User: An exposed phenylalanine on a helix of the target, a nucleotidyltransferase from Bacteroidales, is where this nanobody's loops and framework meet.

The target sequence is MKLIELNLQRILDLCRKHKVKTLSVFGSILTDRFNDQSDVDLLVDFEPIDHDTFDYVGNYFDLKDSLEQLFNRKVDLIEYGKNLNPIFKALVDKKKQLIYG

The starting nanobody is EVQLLESGGGLVQAGDSLRLSCAASGRTFDILLLGWFRQAPGKEREFVAAINWSKGSTYYADSVKGRFTISRDNAKNTVYLQMNSLKPEDTAIYYCAAIGLRDHVLSTSPHGWAYWGQGTQVTVSS

A model of the two together, with the target as the first chain:
Amino acid sequence: MKLIELNLQRILDLCRKHKVKTLSVFGSILTDRFNDQSDVDLLVDFEPIDHDTFDYVGNYFDLKDSLEQLFNRKVDLIEYGKNLNPIFKALVDKKKQLIYG
Amino acid sequence: EVQLLESGGGLVQAGDSLRLSCAASGRTFDILLLGWFRQAPGKEREFVAAINWSKGSTYYADSVKGRFTISRDNAKNTVYLQMNSLKPEDTAIYYCAAIGLRDHVLSTSPHGWAYWGQGTQVTVSS
């Protein structure tokens, strides 16, 4: 995970700015198949926020765009929660790695 | 329970414009995000554009920025996708989709989108 280690301070700063509770990596970045063409797969859980007083959707897309700029590649940013597809959730829960929170 | 109904697809020439509509009904006050995905033959569904239902801010995939515009008519609970400068690679089934406000899973992949329309075909010939 050299990409994460090289950028760790900036990732932590983005997480604080965007009210992230936890951020985890999953997918190919945890394997030897990860390369310069690979997407970065991230699971995000946000702090509980009132949608009426905070632009939750805008915050999500701003975070995604900032991470894509930071990593210079596509980022698959998926919000982690109870309504995440159960089969997908079971797979990523076994193979995810926490990087913030 | 939100129901989504797309319309406006068809056959057009490269360079033409086309406007898709998505009519939302049911518990439309529970919508957080409404948008469009497309699926070309032999490919997976890909994100195209989305609009924040309450705030109106818009988001686009890089492949359509500058050519497509998403908008909403609040009086009609309808979202539009204006597609300009169409290319043969824009040929796909276009799906309207929504993320609900409660227990949302924000994503630009299909995983978090709870409500889907039936799709409308857009074919762009050269």

How do the two fit together?

Expert: All structures and outcomes here are computational predictions about the interface, not measurements. Numbering runs sequentially along each chain, without an antibody scheme.

That phenylalanine is target F61, contacted by binder L33 in CDR1, F47 in the framework, Y59 in CDR2 and T108 in CDR3. Binder L32 rests on nearby target V57. Binder L106 lies against target Y56, V57 and Y60 while its backbone pairs with strand residue E79. Binder H104 hydrogen-bonds to target H51 and E79, and binder V105 meets target N83 and L84.

User: Assume L101F and S107R are introduced into CDR3. Is binding predicted to drop?

Expert: Yes, it is predicted to drop sharply. Neither leucine nor phenylalanine at binder position 101 makes steady contact. Binder S107 only grazes the target, whereas R107 forms a salt bridge with target D76, a backbone hydrogen bond to Y60 and a contact with I78. These gains don't explain the loss, and either replacement could be responsible. The starting design stays.

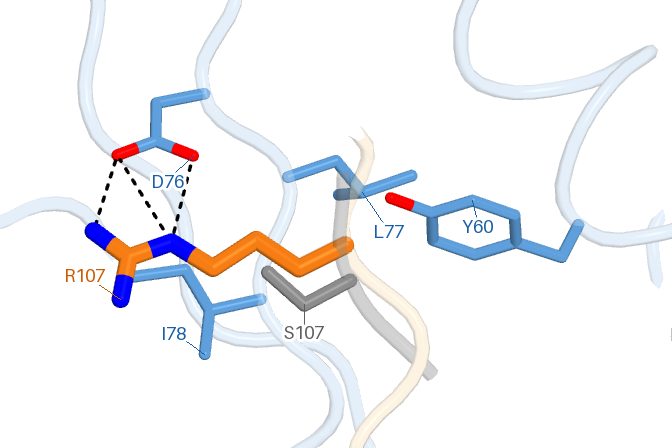
S107R near target Y60, D76, L77 and I78, with the old side chain gray, the new one orange and target residues blue. Each close-up shows one of several predicted models, with close polar atoms joined by dashes; a bond that most other predictions lack is treated as absent in the text.

User: Does L34V in CDR1 render the binder less effective?

Expert: No, it is predicted to be about equally effective. Neither side chain steadily touches the target, so shortening this one probably matters little to the interface. It is not carried forward.

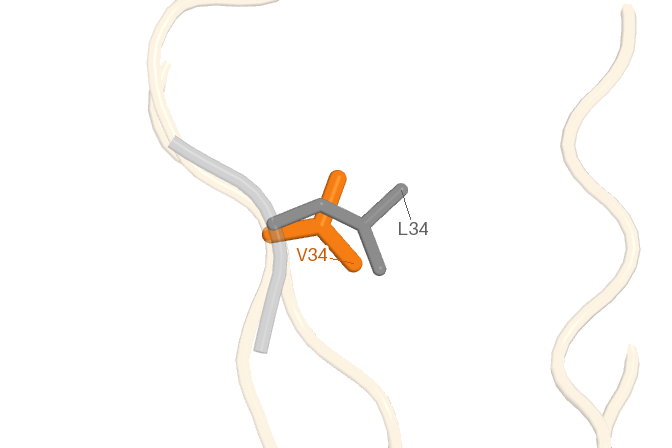
L34V, with no target residue close enough to be drawn.

User: How does L32F, also in CDR1, compare with the best design so far?

Expert: It probably underperforms. The ring contacts target V57 just as leucine does, but binder L33 loses target F61, and binder H104 loses its hydrogen bond to target E79. Binder D62 and K65 both approach target D65, the former repelled and the latter forming a salt bridge. The bulkier residue may shift how the nanobody sits.

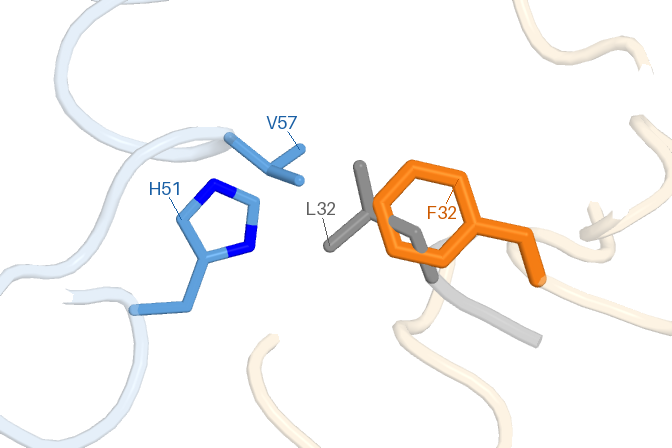
L32F beside target H51 and V57.

User: How do L32I and L106M together change affinity?

Expert: They probably lower it. Binder I32 still meets target V57, and M106 keeps leucine's partners and its backbone bonds to target E79. Elsewhere, binder F47 loses target F61. Even these conservative hydrophobic replacements may alter the fit, though their effects can't be separated.

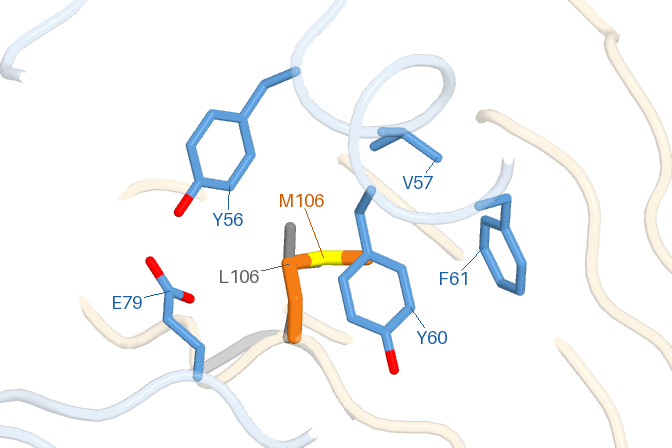
L106M among target Y56, V57, Y60, F61 and E79.

User: Suppose L32Y is combined with S109D in CDR3. Is binding expected to fall?

Expert: Yes, it is expected to fall. Binder Y32 keeps target V57, but L33 loses target F61, as it does with phenylalanine at 32. Binder S109 only brushes target I78, while D109 puts a negative charge close to target D76. Both the ring and the repulsion are plausible causes.

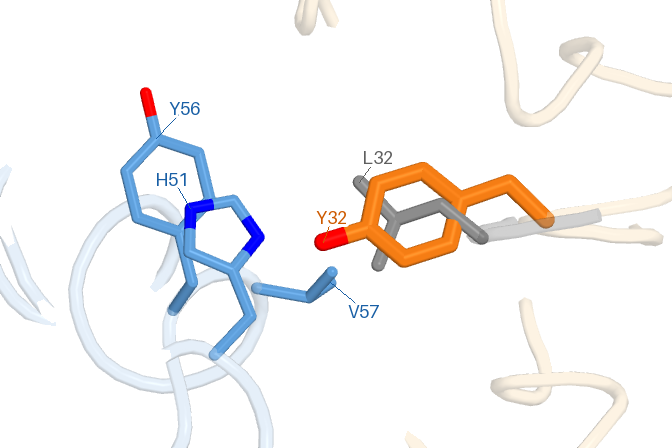
L32Y beside target H51, Y56 and V57.

User: Does L106Y make the binder less effective?

Expert: Yes, far less effective in the prediction. Leucine fits against target Y56, V57 and Y60 with its backbone bonded to E79. With tyrosine, no reliable binding arrangement emerges, so its contacts can't be described. A large, rigid ring may simply not fit there.

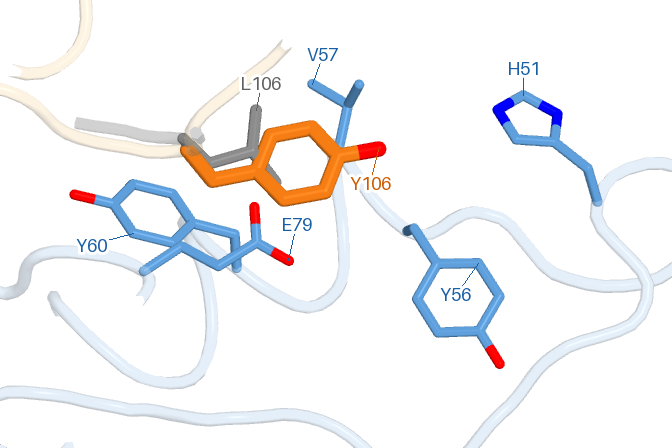
L106Y with target H51, Y56, V57, Y60 and E79.

User: Evaluate S107E against the best design so far.

Expert: It probably does worse. Glutamate rests on target I78, which serine hardly reaches, so the contacts alone don't account for this. One possibility is that a negative charge is unwelcome on a target strand already carrying D76 and E79.

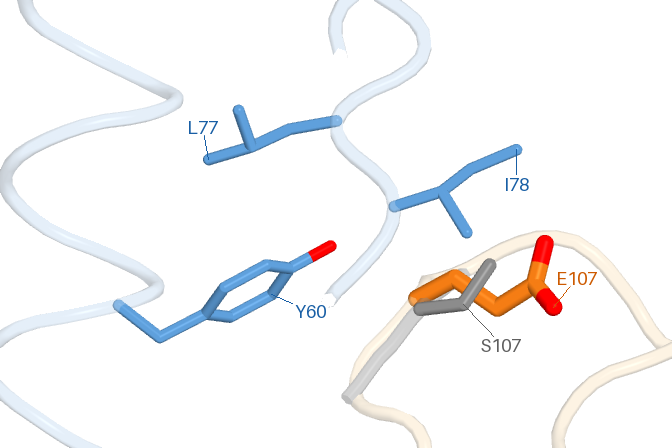
S107E near target Y60, L77 and I78.

User: What do Y59M in CDR2 and D103K in CDR3 do to affinity?

Expert: They probably lower it greatly. Binder Y59 covers target V57, G58 and F61 and hydrogen-bonds to the G58 backbone. Methionine keeps V57 and F61 but loses G58 altogether. Binder K103 leans on target N83 without the backbone hydrogen bond that D103 makes. Binder F47 also loses target F61, and binder T108 loses target K64. New hydrogen bonds from CDR2 to target D52 and D55 apparently don't compensate, but neither replacement can be blamed alone.

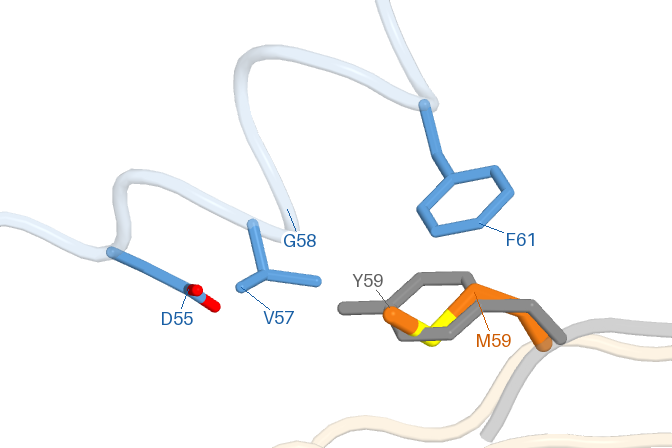
Y59M against target D55, V57, G58 and F61.

User: Assume D103Y is introduced by itself. Is binding predicted to drop?

Expert: Yes, a drop is predicted. The backbone hydrogen bond from binder position 103 to target N83 disappears, and tyrosine makes only glancing contact. Binder H104 gains a backbone bond to N83 but loses its bond to target E79. The ring may disturb this stretch of CDR3 while adding little packing.

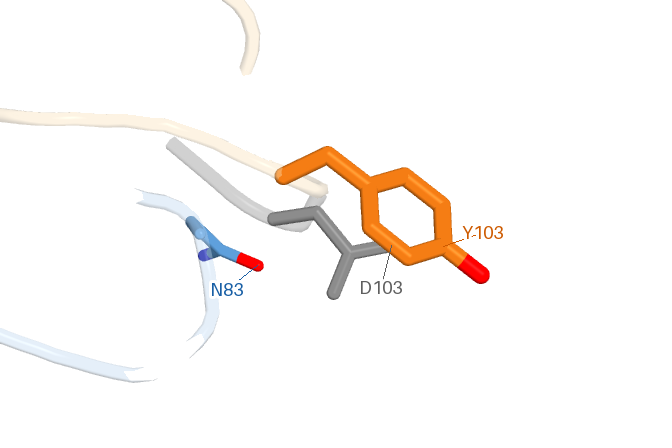
D103Y near target N83, with the old binder laid onto the new pose.

User: Does pairing L32Y with T108S render the binder less effective?

Expert: Yes, it is modelled as less effective. Binder T108 lies against target F61 and K64. Serine, lacking the methyl group, keeps K64 and gains hydrogen bonds to target Y60, V75 and L77, but gives up F61. Binder Y32 stays on target V57, again with L33 off F61, and binder H104 loses target Y56 and E79. Thinner coverage of F61 may matter, and both replacements could contribute.

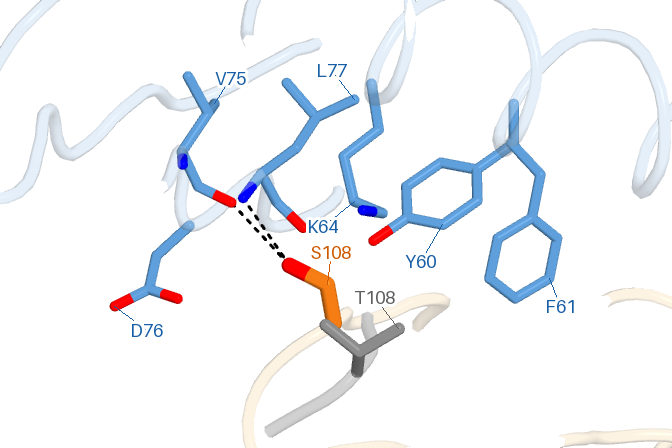
T108S among target Y60, F61, K64, V75, D76 and L77.

User: How does T108G alone compare with the best design so far?

Expert: It probably underperforms by a wide margin. Glycine makes a backbone hydrogen bond to target Y60 but has no side chain to lay against F61 and K64. This isolates position 108 and suggests that threonine's packing matters, although glycine may also loosen the loop.

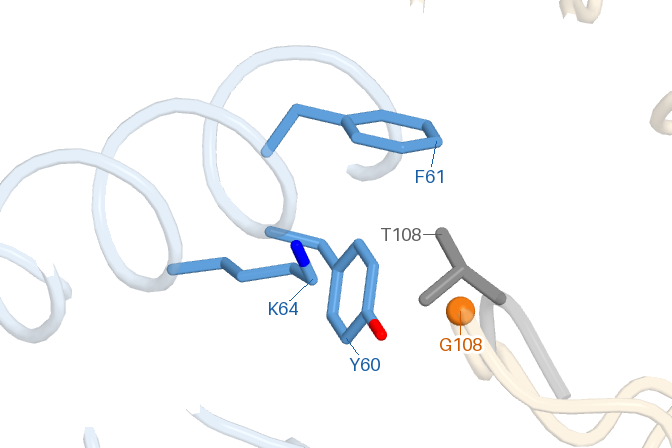
T108G beside target Y60, F61 and K64.

User: How does H111F, further along CDR3, change affinity?

Expert: It probably raises it. Histidine only skims target I78 and F88, whereas phenylalanine settles against F88, and binder V105 picks up target E79. A nonpolar ring likely suits this hydrophobic patch better than a polar imidazole. H111F is carried forward, making this the best design so far.

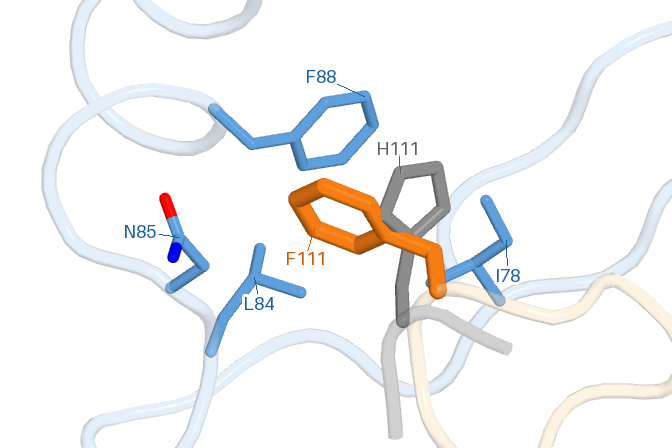
H111F near target I78, L84, N85 and F88.

User: Suppose N52F in CDR2 and D103G are added to that design. Is binding expected to fall?

Expert: Yes, it is expected to fall steeply. Binder F52 rests on target V57, which asparagine scarcely reaches. Binder D103 now only grazes target N83, and glycine does the same. However, binder H104 loses its hydrogen bond to target E79, and binder S107 loses the contact with target I78 that it has in the H111F design. Crowding from the ring or flexibility from glycine could be the cause.

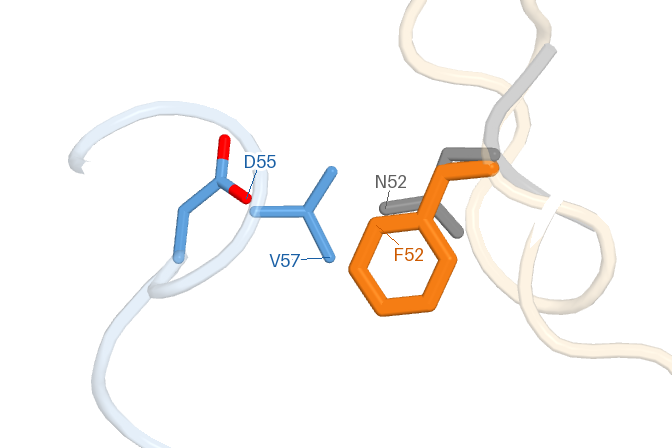
N52F beside target D55 and V57.

User: Does D103S make the binder less effective?

Expert: No, it is predicted to work about as well. Serine, like aspartate, only just reaches target N83. The negative charge therefore seems dispensable, and a small polar residue may be all this position needs. D103 is retained.

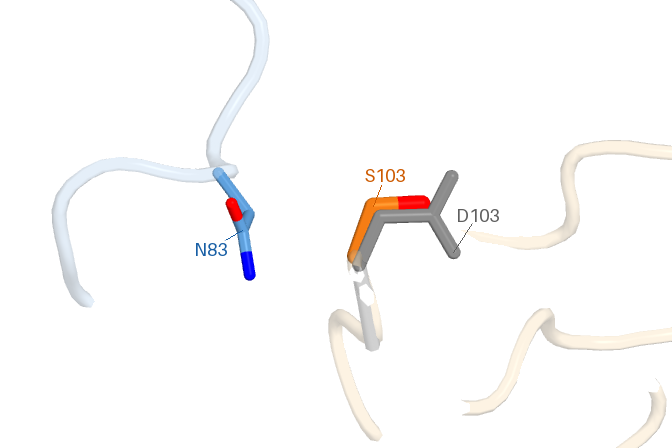
D103S near target N83.

User: Evaluate L106F against the best design so far.

Expert: It probably does much worse. Phenylalanine keeps target Y56 and Y60 and the backbone bonds to E79. It even reaches V57, which L106 does not contact in the H111F design, and binder N52 gains target D55 and V57. The contacts don't explain the loss, but together with tyrosine, this result suggests that an aromatic ring strains the fit.

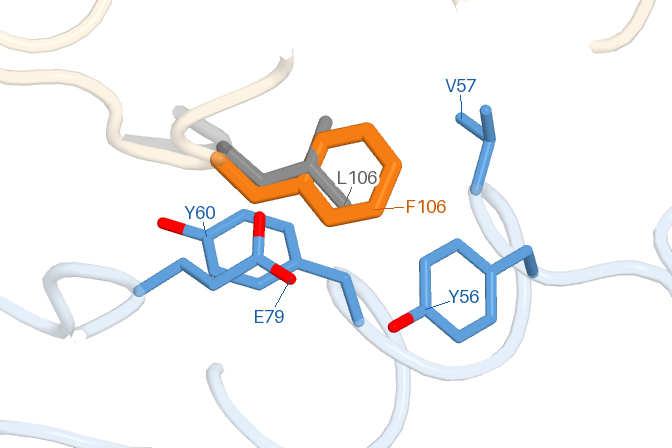
L106F among target Y56, V57, Y60 and E79.

User: What do L106I and S107P together do to affinity?

Expert: They probably reduce it drastically. Binder L106 pairs with target E79 and S107 rests on target I78, but the new design has no trustworthy pose. Isoleucine branches close to the backbone, while proline restricts it and removes an amide hydrogen. Either could upset the pairing with the target strand.

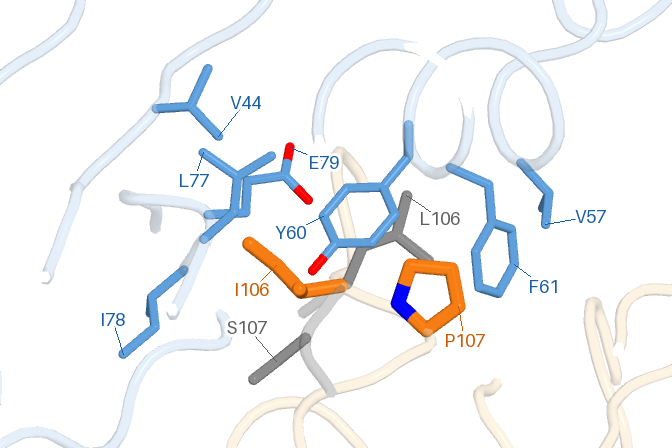
L106I and S107P with target V44, V57, Y60, F61, L77, I78 and E79.

User: Assume K55R in CDR2 and S107T are introduced. Is binding predicted to drop?

Expert: No, it is predicted to rise. Binder K55 hardly touches target F54 and D55. Arginine lies against D55, forms a salt bridge with it and hydrogen-bonds to the target H51 backbone, plausibly because its broad guanidinium group can serve several partners. Binder T107 keeps serine's contact with target I78, while binder V105 loses target E79. Arginine shows the clearer gain in contacts, but neither replacement is tested alone. Both are carried forward.

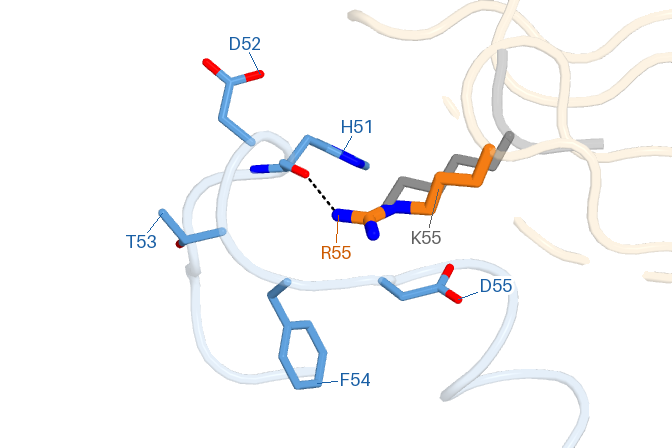
K55R beside target H51, D52, T53, F54 and D55.

User: Which design comes out best overall?

Expert: The one carrying K55R, S107T and H111F, which has a confidently modelled interface and is predicted to bind far better than the start.

Its sequence is EVQLLESGGGLVQAGDSLRLSCAASGRTFDILLLGWFRQAPGKEREFVAAINWSRGSTYYADSVKGRFTISRDNAKNTVYLQMNSLKPEDTAIYYCAAIGLRDHVLTTSPFGWAYWGQGTQVTVSS

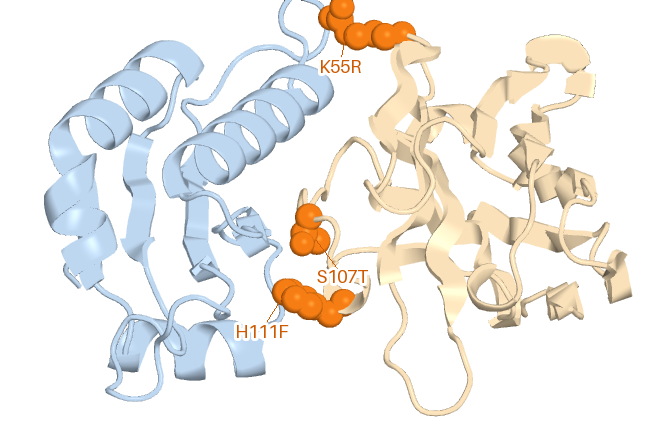
The final complex, with the target pale blue, the binder pale orange and side chains that differ from the start as orange spheres.

User: What does this target want from a binder?

Expert: The predictions favor closely fitted hydrophobic coverage of the target helix bearing Y56, V57, Y60 and F61. Binder L32, L33, F47, Y59, L106 and T108 supply it, with the strongest evidence for leucine at 106 and threonine at 108. Binder L106 also pairs its backbone with target E79, while H104 hydrogen-bonds to target H51, E79 and N83, and V105 covers target N83 and L84.

Around that core, they favor phenylalanine at binder 111 against target I78 and F88. They also favor, as a pair, arginine at 55 facing target D55 and threonine at 107 on target I78. Aspartate or serine serves at 103.

They disfavor aromatic rings at binder 32 and 106, tyrosine at 103, glycine at 108 and glutamate at 107. Aspartate at 109 and proline at 107 are suspect, though seen only alongside other replacements. Extra contacts alone are no guarantee: the predictions favor additions that leave F61 covered and CDR3 seated along the target strand.